The target was large ribosomal subunit protein bL21.

Target sequence: MYAIVKAGGHQEKVEVGDVILVNRLDAKKGDTVEFPVSLVVDGDKVTLAAADLAKVSVKAEVVNDEAKGPKISIQKYKNKTGVARRKGHRQKLTIVKITAIA

Starting minibinder sequence: VSMVERYLFALLLFLLDAVGRARRASKREARRIKRQVERRGARSLRMAKKHIRSDMDRLNYRIMQEGVAAAVAAIQARINQ

The two are predicted to dock like this:
Amino acid sequence: MYAIVKAGGHQEKVEVGDVILVNRLDAKKGDTVEFPVSLVVDGDKVTLAAADLAKVSVKAEVVNDEAKGPKISIQKYKNKTGVARRKGHRQKLTIVKITAIA
Amino acid sequence: VSMVERYLFALLLFLLDAVGRARRASKREARRIKRQVERRGARSLRMAKKHIRSDMDRLNYRIMQEGVAAAVAAIQARINQ
């Protein structure tokens, strides 16, 4: 049994026990979060209808709320006072463990 | 990851996008999307069928069939609203 959920603007395939990276959530380690369910596959049954999906919840526990993604360098030029400083940017991510699909 | 499983996930992502577009569309556009789902589903099934080699591949192929049917039904239900 698995589900496809919308996490941070993209779709993820998840099963109970999976650990996934998502865009940063406003949640702390140990918190439970829920994800909107886009699709459920149970055996050979596929559920896409919104009324049936409303009966299904995907829950996860936040494992790490301060994970860091790939480092992206952005160089900006400003007027004379702000010249030529590089701005380091890393996308902050949250690591969650899928605890239930029910 | 088997070739059938690759076709399955590509199809599932297409079906999700198609159902979402049909929900936002006019009835006329939703009917057009429904036909697109049927045609793309048939093509994906034909391609995946060539690669069935295991019982797991046969299960994944059946999931593809059920996914197309579920998507068509969901789009038809929105058309009927």
């Amino acid at each position: 049994m698995y589900a496809i959920v919308k996490a941070g603007g993209h779709q993820e395939k998840v099963e109970v026990g999976d650990v996934i990276l998502v865009n940063r959530l406003d949640a702390k380690k140990g918190d439970t979060v829920e994800f909107p369910v886009s699709l459920v596959v149970d055996g050979d049954k596929v559920t896409l209808a919104a009324a049936d999906l409303a009966k299904v919840s995907v829950k996860a526990e936040v494992v790490n709320d301060e994970a860091k993604g790939p480092k992206i360098s952005i160089q900006k030029y400003k007027n004379k006072t702000g010249v030529a400083r590089r701005k380091g940017h890393r996308q902050k991510l949250t690591i969650v463990k899928i605890t239930a699909i029910a | 990851v088997s070739m059938v499983e690759r076709y399955l996930f590509a199809l599932l992502l297409f079906l999700l996008d198609a159902v979402g577009r049909a929900r936002r569309a006019s009835k006329r556009e939703a009917r057009r999307i429904k036909r697109q789902v049927e045609r793309r589903g048939a093509r994906s099934l034909r391609m995946a069928k060539k690669h069935i080699r295991s019982d797991m591949d046969r299960l994944n192929y059946r999931i593809m069939q059920e996914g197309v049917a579920a998507a068509v039904a969901a789009i038809q239900a929105r058309i009927n609203q």

All structures and binding effects described here were computed, and would need experiments to confirm them.

## Variant 1: positions 9 and 62

Histidine in place of binder Phe9, together with isoleucine in place of Arg62, was computed to be strongly unfavorable. In the starting design, Phe9 on helix 1 lay against target Tyr2 and Lys13, while Arg62 on helix 3 formed a salt bridge with target Asp44. The variant could not be placed reliably on the target. Either the more polar ring or the lost charge could have been responsible, and the starting design remained the incumbent.

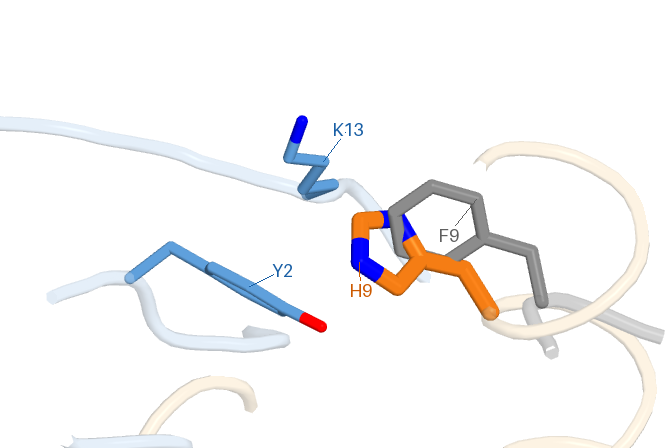
Histidine (orange) in place of binder Phe9 (gray), overlaid on the earlier pose, with target Tyr2 and Lys13 (blue). The close-ups each come from a single predicted structure, whose polar contacts are dashed; some don't hold up in repeat predictions, and the text doesn't count them.

## Variant 2: position 13

Phenylalanine in place of Leu13, on binder helix 1, was computed to be favorable. Leucine had contacted only target Gln11, whereas phenylalanine reached Ile4 as well. The larger ring probably covered more nonpolar surface on the target's strands. This variant became the incumbent.

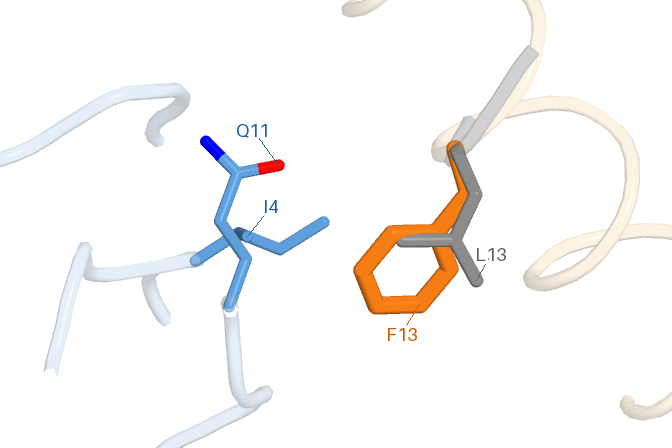
Phenylalanine in place of binder Leu13, with target Ile4 and Gln11.

## Variant 3: positions 9 and 13

Combining isoleucine in place of Phe9 with proline in place of Phe13 was computed to be highly unfavorable. The two binder rings had covered target Tyr2, Lys13, Ile4 and Gln11, and no dependable binding mode emerged without them. Proline lacks the amide hydrogen needed within a helix, which made it the likelier cause, although neither mutation was tested alone.

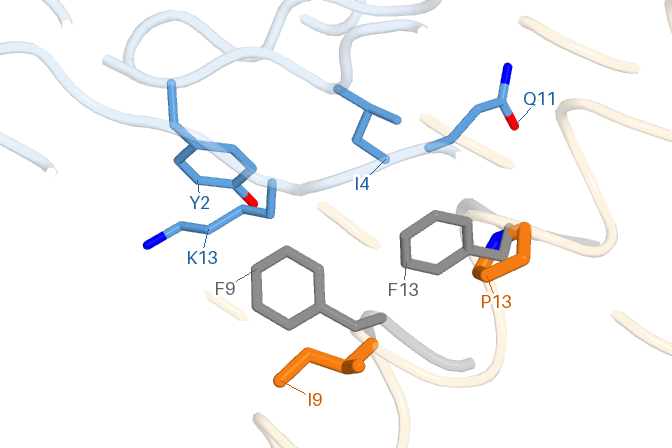
Isoleucine and proline in place of binder Phe9 and Phe13, overlaid on the earlier pose, with target Tyr2, Ile4, Gln11 and Lys13.

## Variant 4: positions 70 and 71

Leucine in place of Ala70 and histidine in place of Ala71 were together computed to be very unfavorable. On binder helix 3, Ala70 had grazed target Val46 and Leu48, and Ala71 only Leu48. The variant's position on the target was uncertain. The light contacts may have marked a close approach with little room for larger side chains.

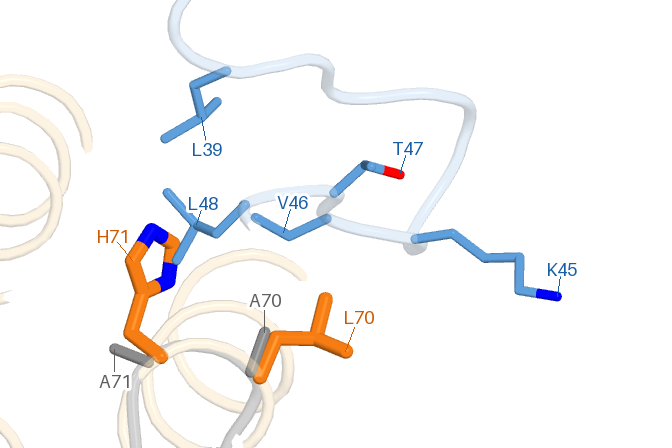
Leucine and histidine in place of binder Ala70 and Ala71, overlaid on the earlier pose, with target Leu39, Val46 and Leu48.

## Variant 5: position 71

On its own, tyrosine in place of binder Ala71 was computed to be strongly unfavorable. The alanine had made only marginal contact with target Leu48, and with tyrosine no credible complex was predicted. A large ring with a polar tip probably could not be accommodated beside that target loop.

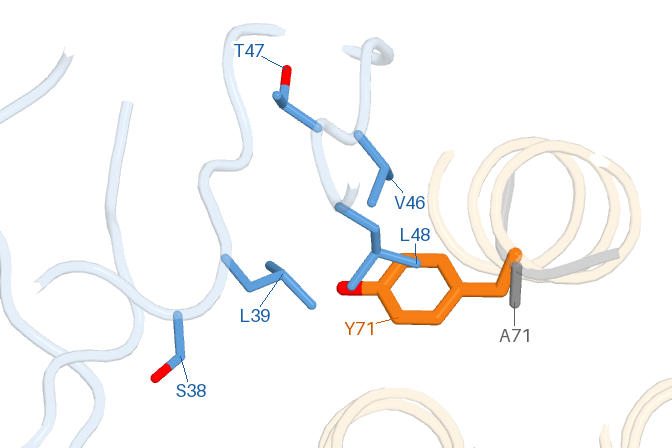
Tyrosine in place of binder Ala71, overlaid on the earlier pose, with target Ser38, Leu39, Val46, Thr47 and Leu48.

## Variant 6: position 16

With glutamine in place of binder Leu16, the effect was computed to be highly unfavorable. In the incumbent, this helix 1 leucine rested against target Ile4, Ser38 and Leu48. The variant had no trustworthy placement, plausibly because burying an amide in this largely nonpolar patch would cost hydrogen bonds to water without replacing them.

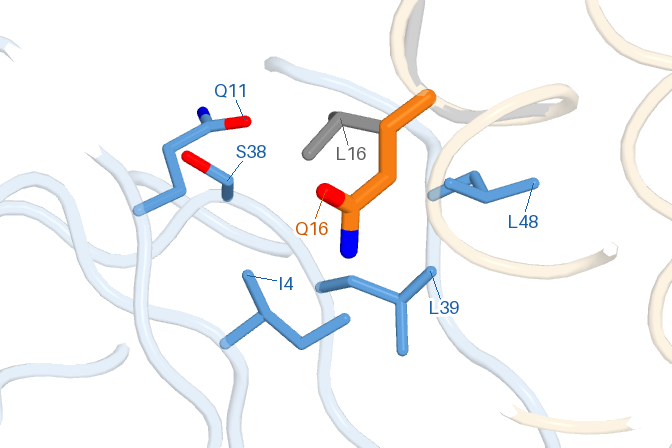
Glutamine in place of binder Leu16, overlaid on the earlier pose, with target Ile4, Gln11, Ser38, Leu39 and Leu48.

## Variant 7: position 67

Phenylalanine in place of binder Gly67 was computed to be unfavorable by a wide margin. Glycine had let helix 3 skim target Val46 and Leu48, and adding the ring left the binding mode unresolved. The ring probably needed more space than lay between the two chains.

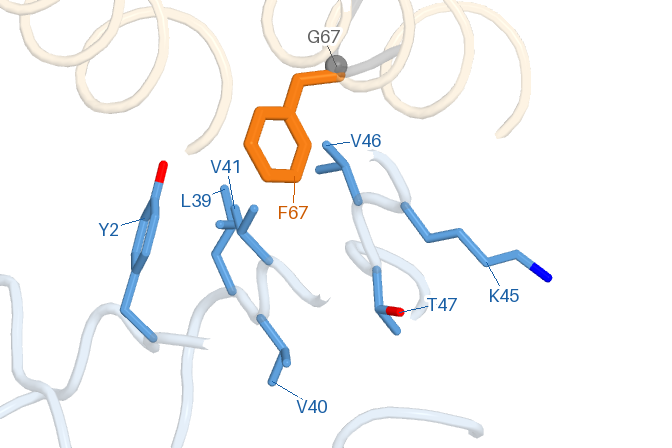
Phenylalanine in place of binder Gly67, overlaid on the earlier pose, with target Tyr2, Leu39, Val41 and Val46.

## Variant 8: position 66

Asparagine in place of Glu66, on binder helix 3, was computed to be favorable. Glutamate had lain against target Asp44 and Val46. Asparagine instead formed a hydrogen bond to the backbone of Asp44, and binder Ile63 gained a contact with the same residue. The short, neutral amide likely helped both by supplying a hydrogen-bond partner and by removing a negative charge next to an aspartate. The new incumbent carried Phe13 and Asn66.

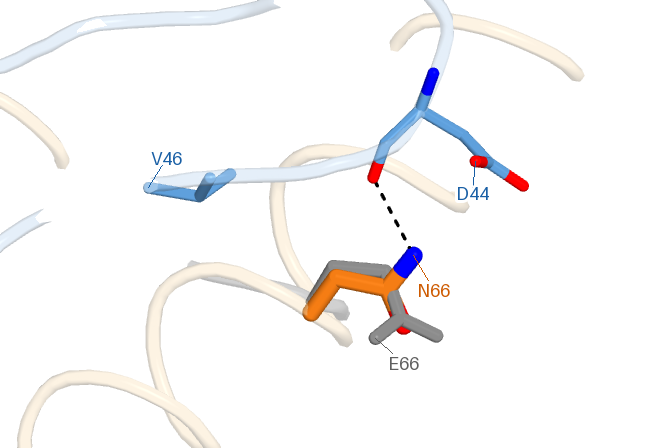
Asparagine in place of binder Glu66, with target Asp44 and Val46.

## Variant 9: position 67

The effect of alanine in place of binder Gly67 was computed to be neutral. Where glycine had only brushed target Val46 and Leu48, alanine made a firmer contact with Val46. There appeared to be room for a methyl group but no clear benefit from it, so the incumbent kept glycine.

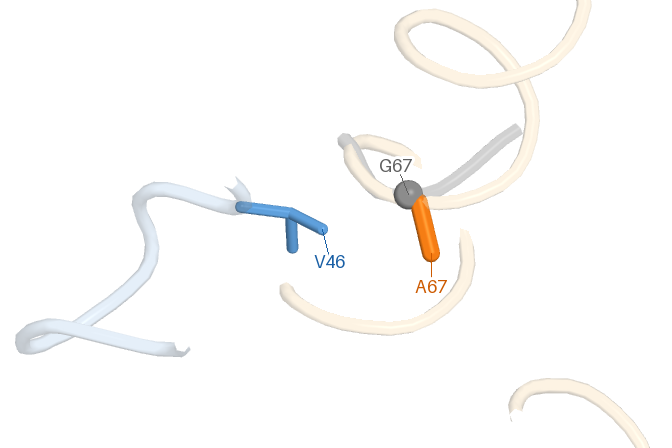
Alanine in place of binder Gly67, with target Val46.

## Variant 10: position 71

Serine in place of binder Ala71 was computed to be strongly unfavorable. Both side chains merely grazed target Leu48, but the binder shifted on the target. The local contacts did not explain so large a loss. Serine's polarity or its lower helix propensity may have contributed.

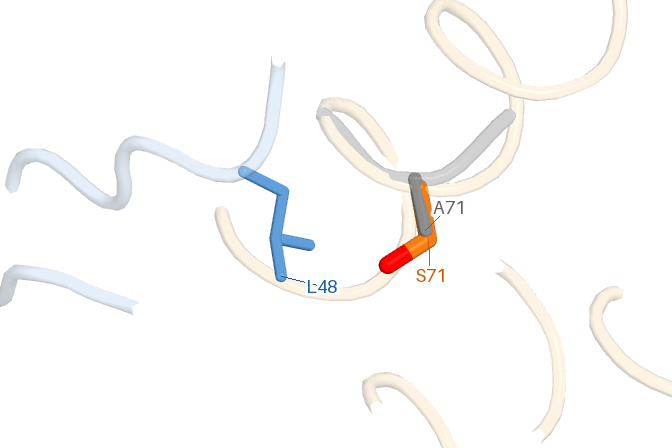
Serine in place of binder Ala71, with target Leu48.

## Variant 11: position 9

Valine in place of binder Phe9 was computed to make little difference. It gave up the ring's contact with target Tyr2 and scarcely reached Lys13. Elsewhere, binder Leu12 picked up target Tyr2, while binder Leu16 lost target Ser38. Leu12 may have compensated for the missing ring, which seemed dispensable. The mutation was not carried forward.

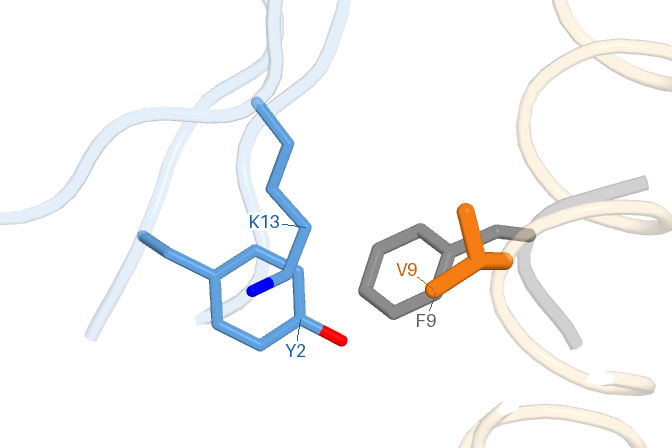
Valine in place of binder Phe9, with target Tyr2 and Lys13.

## Variant 12: position 66

Putting tyrosine in place of binder Asn66 was computed to be very unfavorable. Asparagine had hydrogen-bonded to the backbone of target Asp44, whereas the variant yielded no reliable complex. Tyrosine can also form hydrogen bonds, but its hydroxyl sits at the end of a long, rigid ring and probably could not occupy the amide's position.

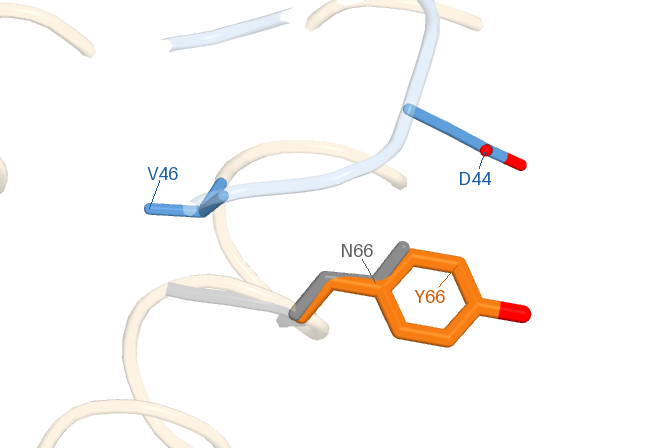
Tyrosine in place of binder Asn66, with target Asp44 and Val46.

## Variant 13: position 71

Valine in place of binder Ala71 was computed to be unfavorable. It made fuller contact with target Leu48 than alanine had, so added contact did not by itself improve the design. The penalty was smaller than with serine or tyrosine. Together, these variants suggested a need for a side chain that was small, nonpolar and suited to a helix, which beta-branched valine met only in part.

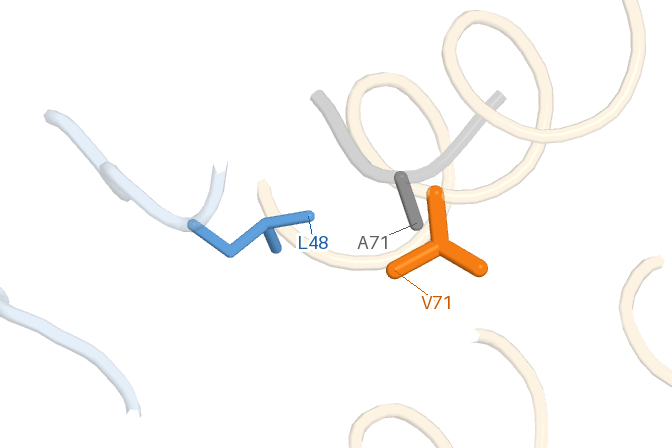
Valine in place of binder Ala71, with target Leu48.

## Variant 14: position 66

With methionine in place of binder Asn66, the result was computed to be highly unfavorable. Methionine still touched target Asp44 but lost the hydrogen bond to its backbone. Binder Leu59 and Ile63 also lost contact with Asp44, although binder Leu16 gained target Leu48. This suggested that the short amide helped seat a whole stretch of helix 3 against the target loop.

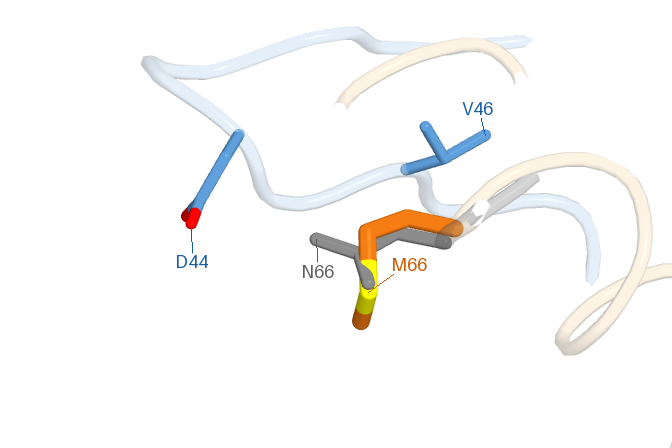
Methionine in place of binder Asn66, with target Asp44 and Val46.

## Variant 15: position 67

Asparagine in place of binder Gly67 was computed to be strongly unfavorable. Glycine's glancing contacts with target Val46 and Leu48 gave way to a complex too uncertain to interpret. Since alanine was tolerated and phenylalanine was not, the space probably held little more than a methyl group, and its nonpolar lining would also have suited an amide poorly.

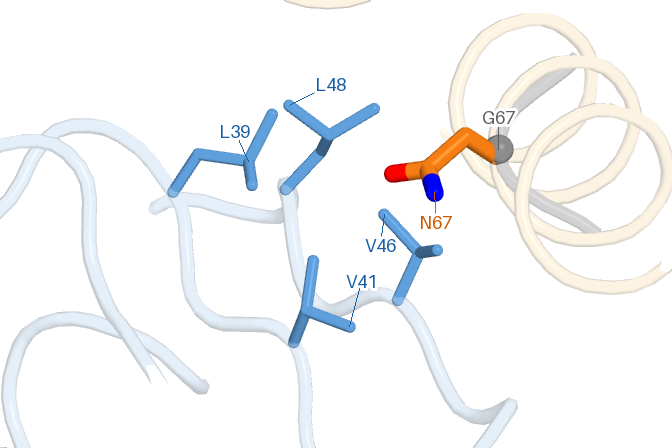
Asparagine in place of binder Gly67, overlaid on the earlier pose, with target Leu39, Val41, Val46 and Leu48.

## Variant 16: positions 9 and 16

Methionine in place of binder Phe9, paired with alanine in place of Leu16, was computed to be favorable. Met9 retained the contacts with target Tyr2 and Lys13. In the incumbent, Leu16 had touched target Ile4, Gln11, Ser38 and Leu39, of which Ala16 kept the two nonpolar residues. Binder Leu12 gained target Tyr2, and binder Phe13 gained a backbone hydrogen bond to target Gln11 and a contact with Glu12.

A flexible side chain at 9 and a smaller one at 16 may have let helix 1 settle more snugly on the strands, and alanine, unlike glutamine, kept position 16 nonpolar. Neither mutation could be credited alone. Both passed into the new incumbent.

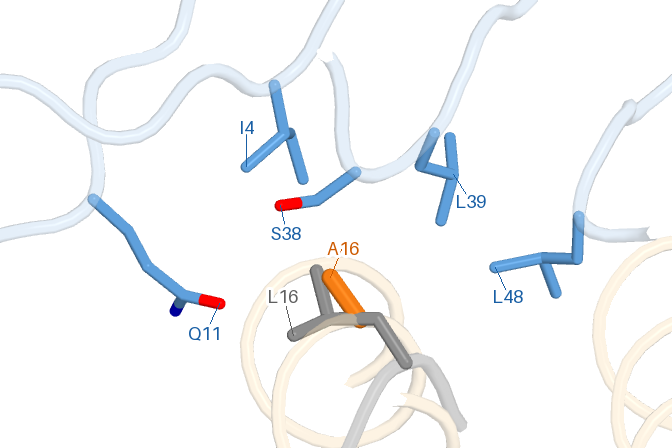
Alanine in place of binder Leu16, with target Ile4, Gln11, Ser38, Leu39 and Leu48.

## Variant 17: position 8

Methionine in place of Leu8, on binder helix 1, was computed to be roughly neutral. Each side chain only just reached target Tyr2, and binder Met9 lost its contact with that residue. Position 8 appeared too peripheral for this exchange to matter, and leucine was retained.

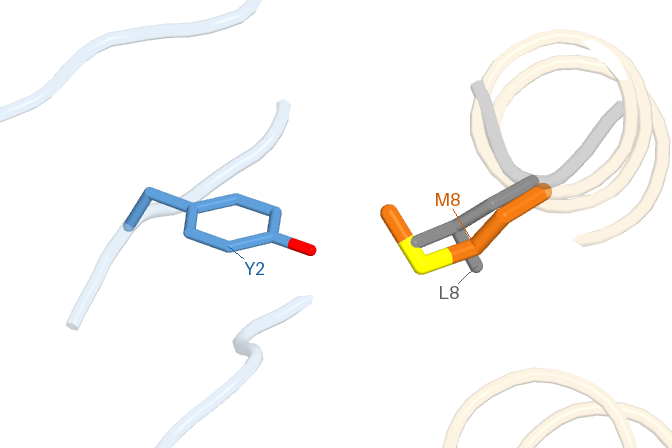
Methionine in place of binder Leu8, with target Tyr2.

## Variant 18: position 63

Phenylalanine in place of Ile63, on binder helix 3, was computed to be very unfavorable. Isoleucine had fitted against target Val41 and Asp44, but the variant could not be positioned with confidence. Both side chains are hydrophobic, so the ring's size and shape were the likely problem.

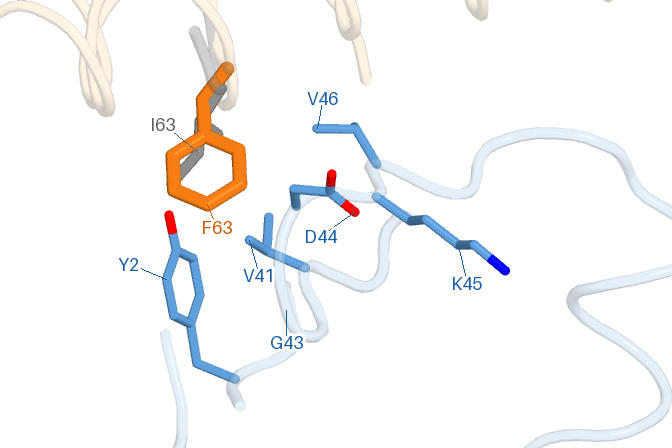
Phenylalanine in place of binder Ile63, with target Tyr2, Val41, Asp44 and Val46.

## The resulting design

The best design was variant 16, which carried Met9, Phe13, Ala16 and Asn66. It was computed to be far more favorable than the start, and its interface was predicted with confidence.

Final sequence: VSMVERYLMALLFFLADAVGRARRASKREARRIKRQVERRGARSLRMAKKHIRSDMDRLNYRIMQNGVAAAVAAIQARINQ

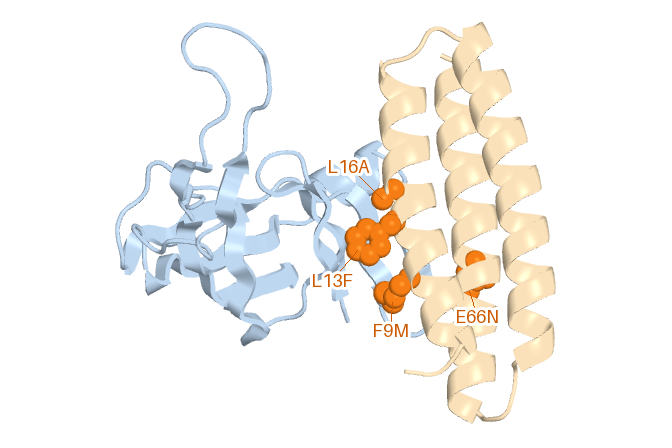
The final complex, with the target in pale blue, the binder in pale orange and the side chains that differed from the start as orange spheres.

On binder helix 1, the predictions favored a nonpolar face at positions 9, 12, 13 and 16, set against the target strands around Tyr2, Ile4, Gln11, Lys13 and Leu39. Position 13 preferred phenylalanine to leucine, position 9 accepted several nonpolar shapes, and alanine served well at 16 alongside Met9. In the final model, binder Asp17 also made a backbone hydrogen bond with target Gln11. Binder Val19, Ala70 and Ala74 surrounded target Leu48, whose backbone was hydrogen-bonded by binder Arg23.

On helix 3, the predictions favored a close fit around target Asp44, involving binder Leu59, Arg62, an aliphatic Ile63 and a short, neutral amide at 66. Position 67 needed glycine or alanine, and 71 did best with alanine. The changes to avoid were aromatic rings at 63, 66, 67 or 71, polar side chains at 16, 67 or 71, long or acidic ones at 66, and probably proline within helix 1.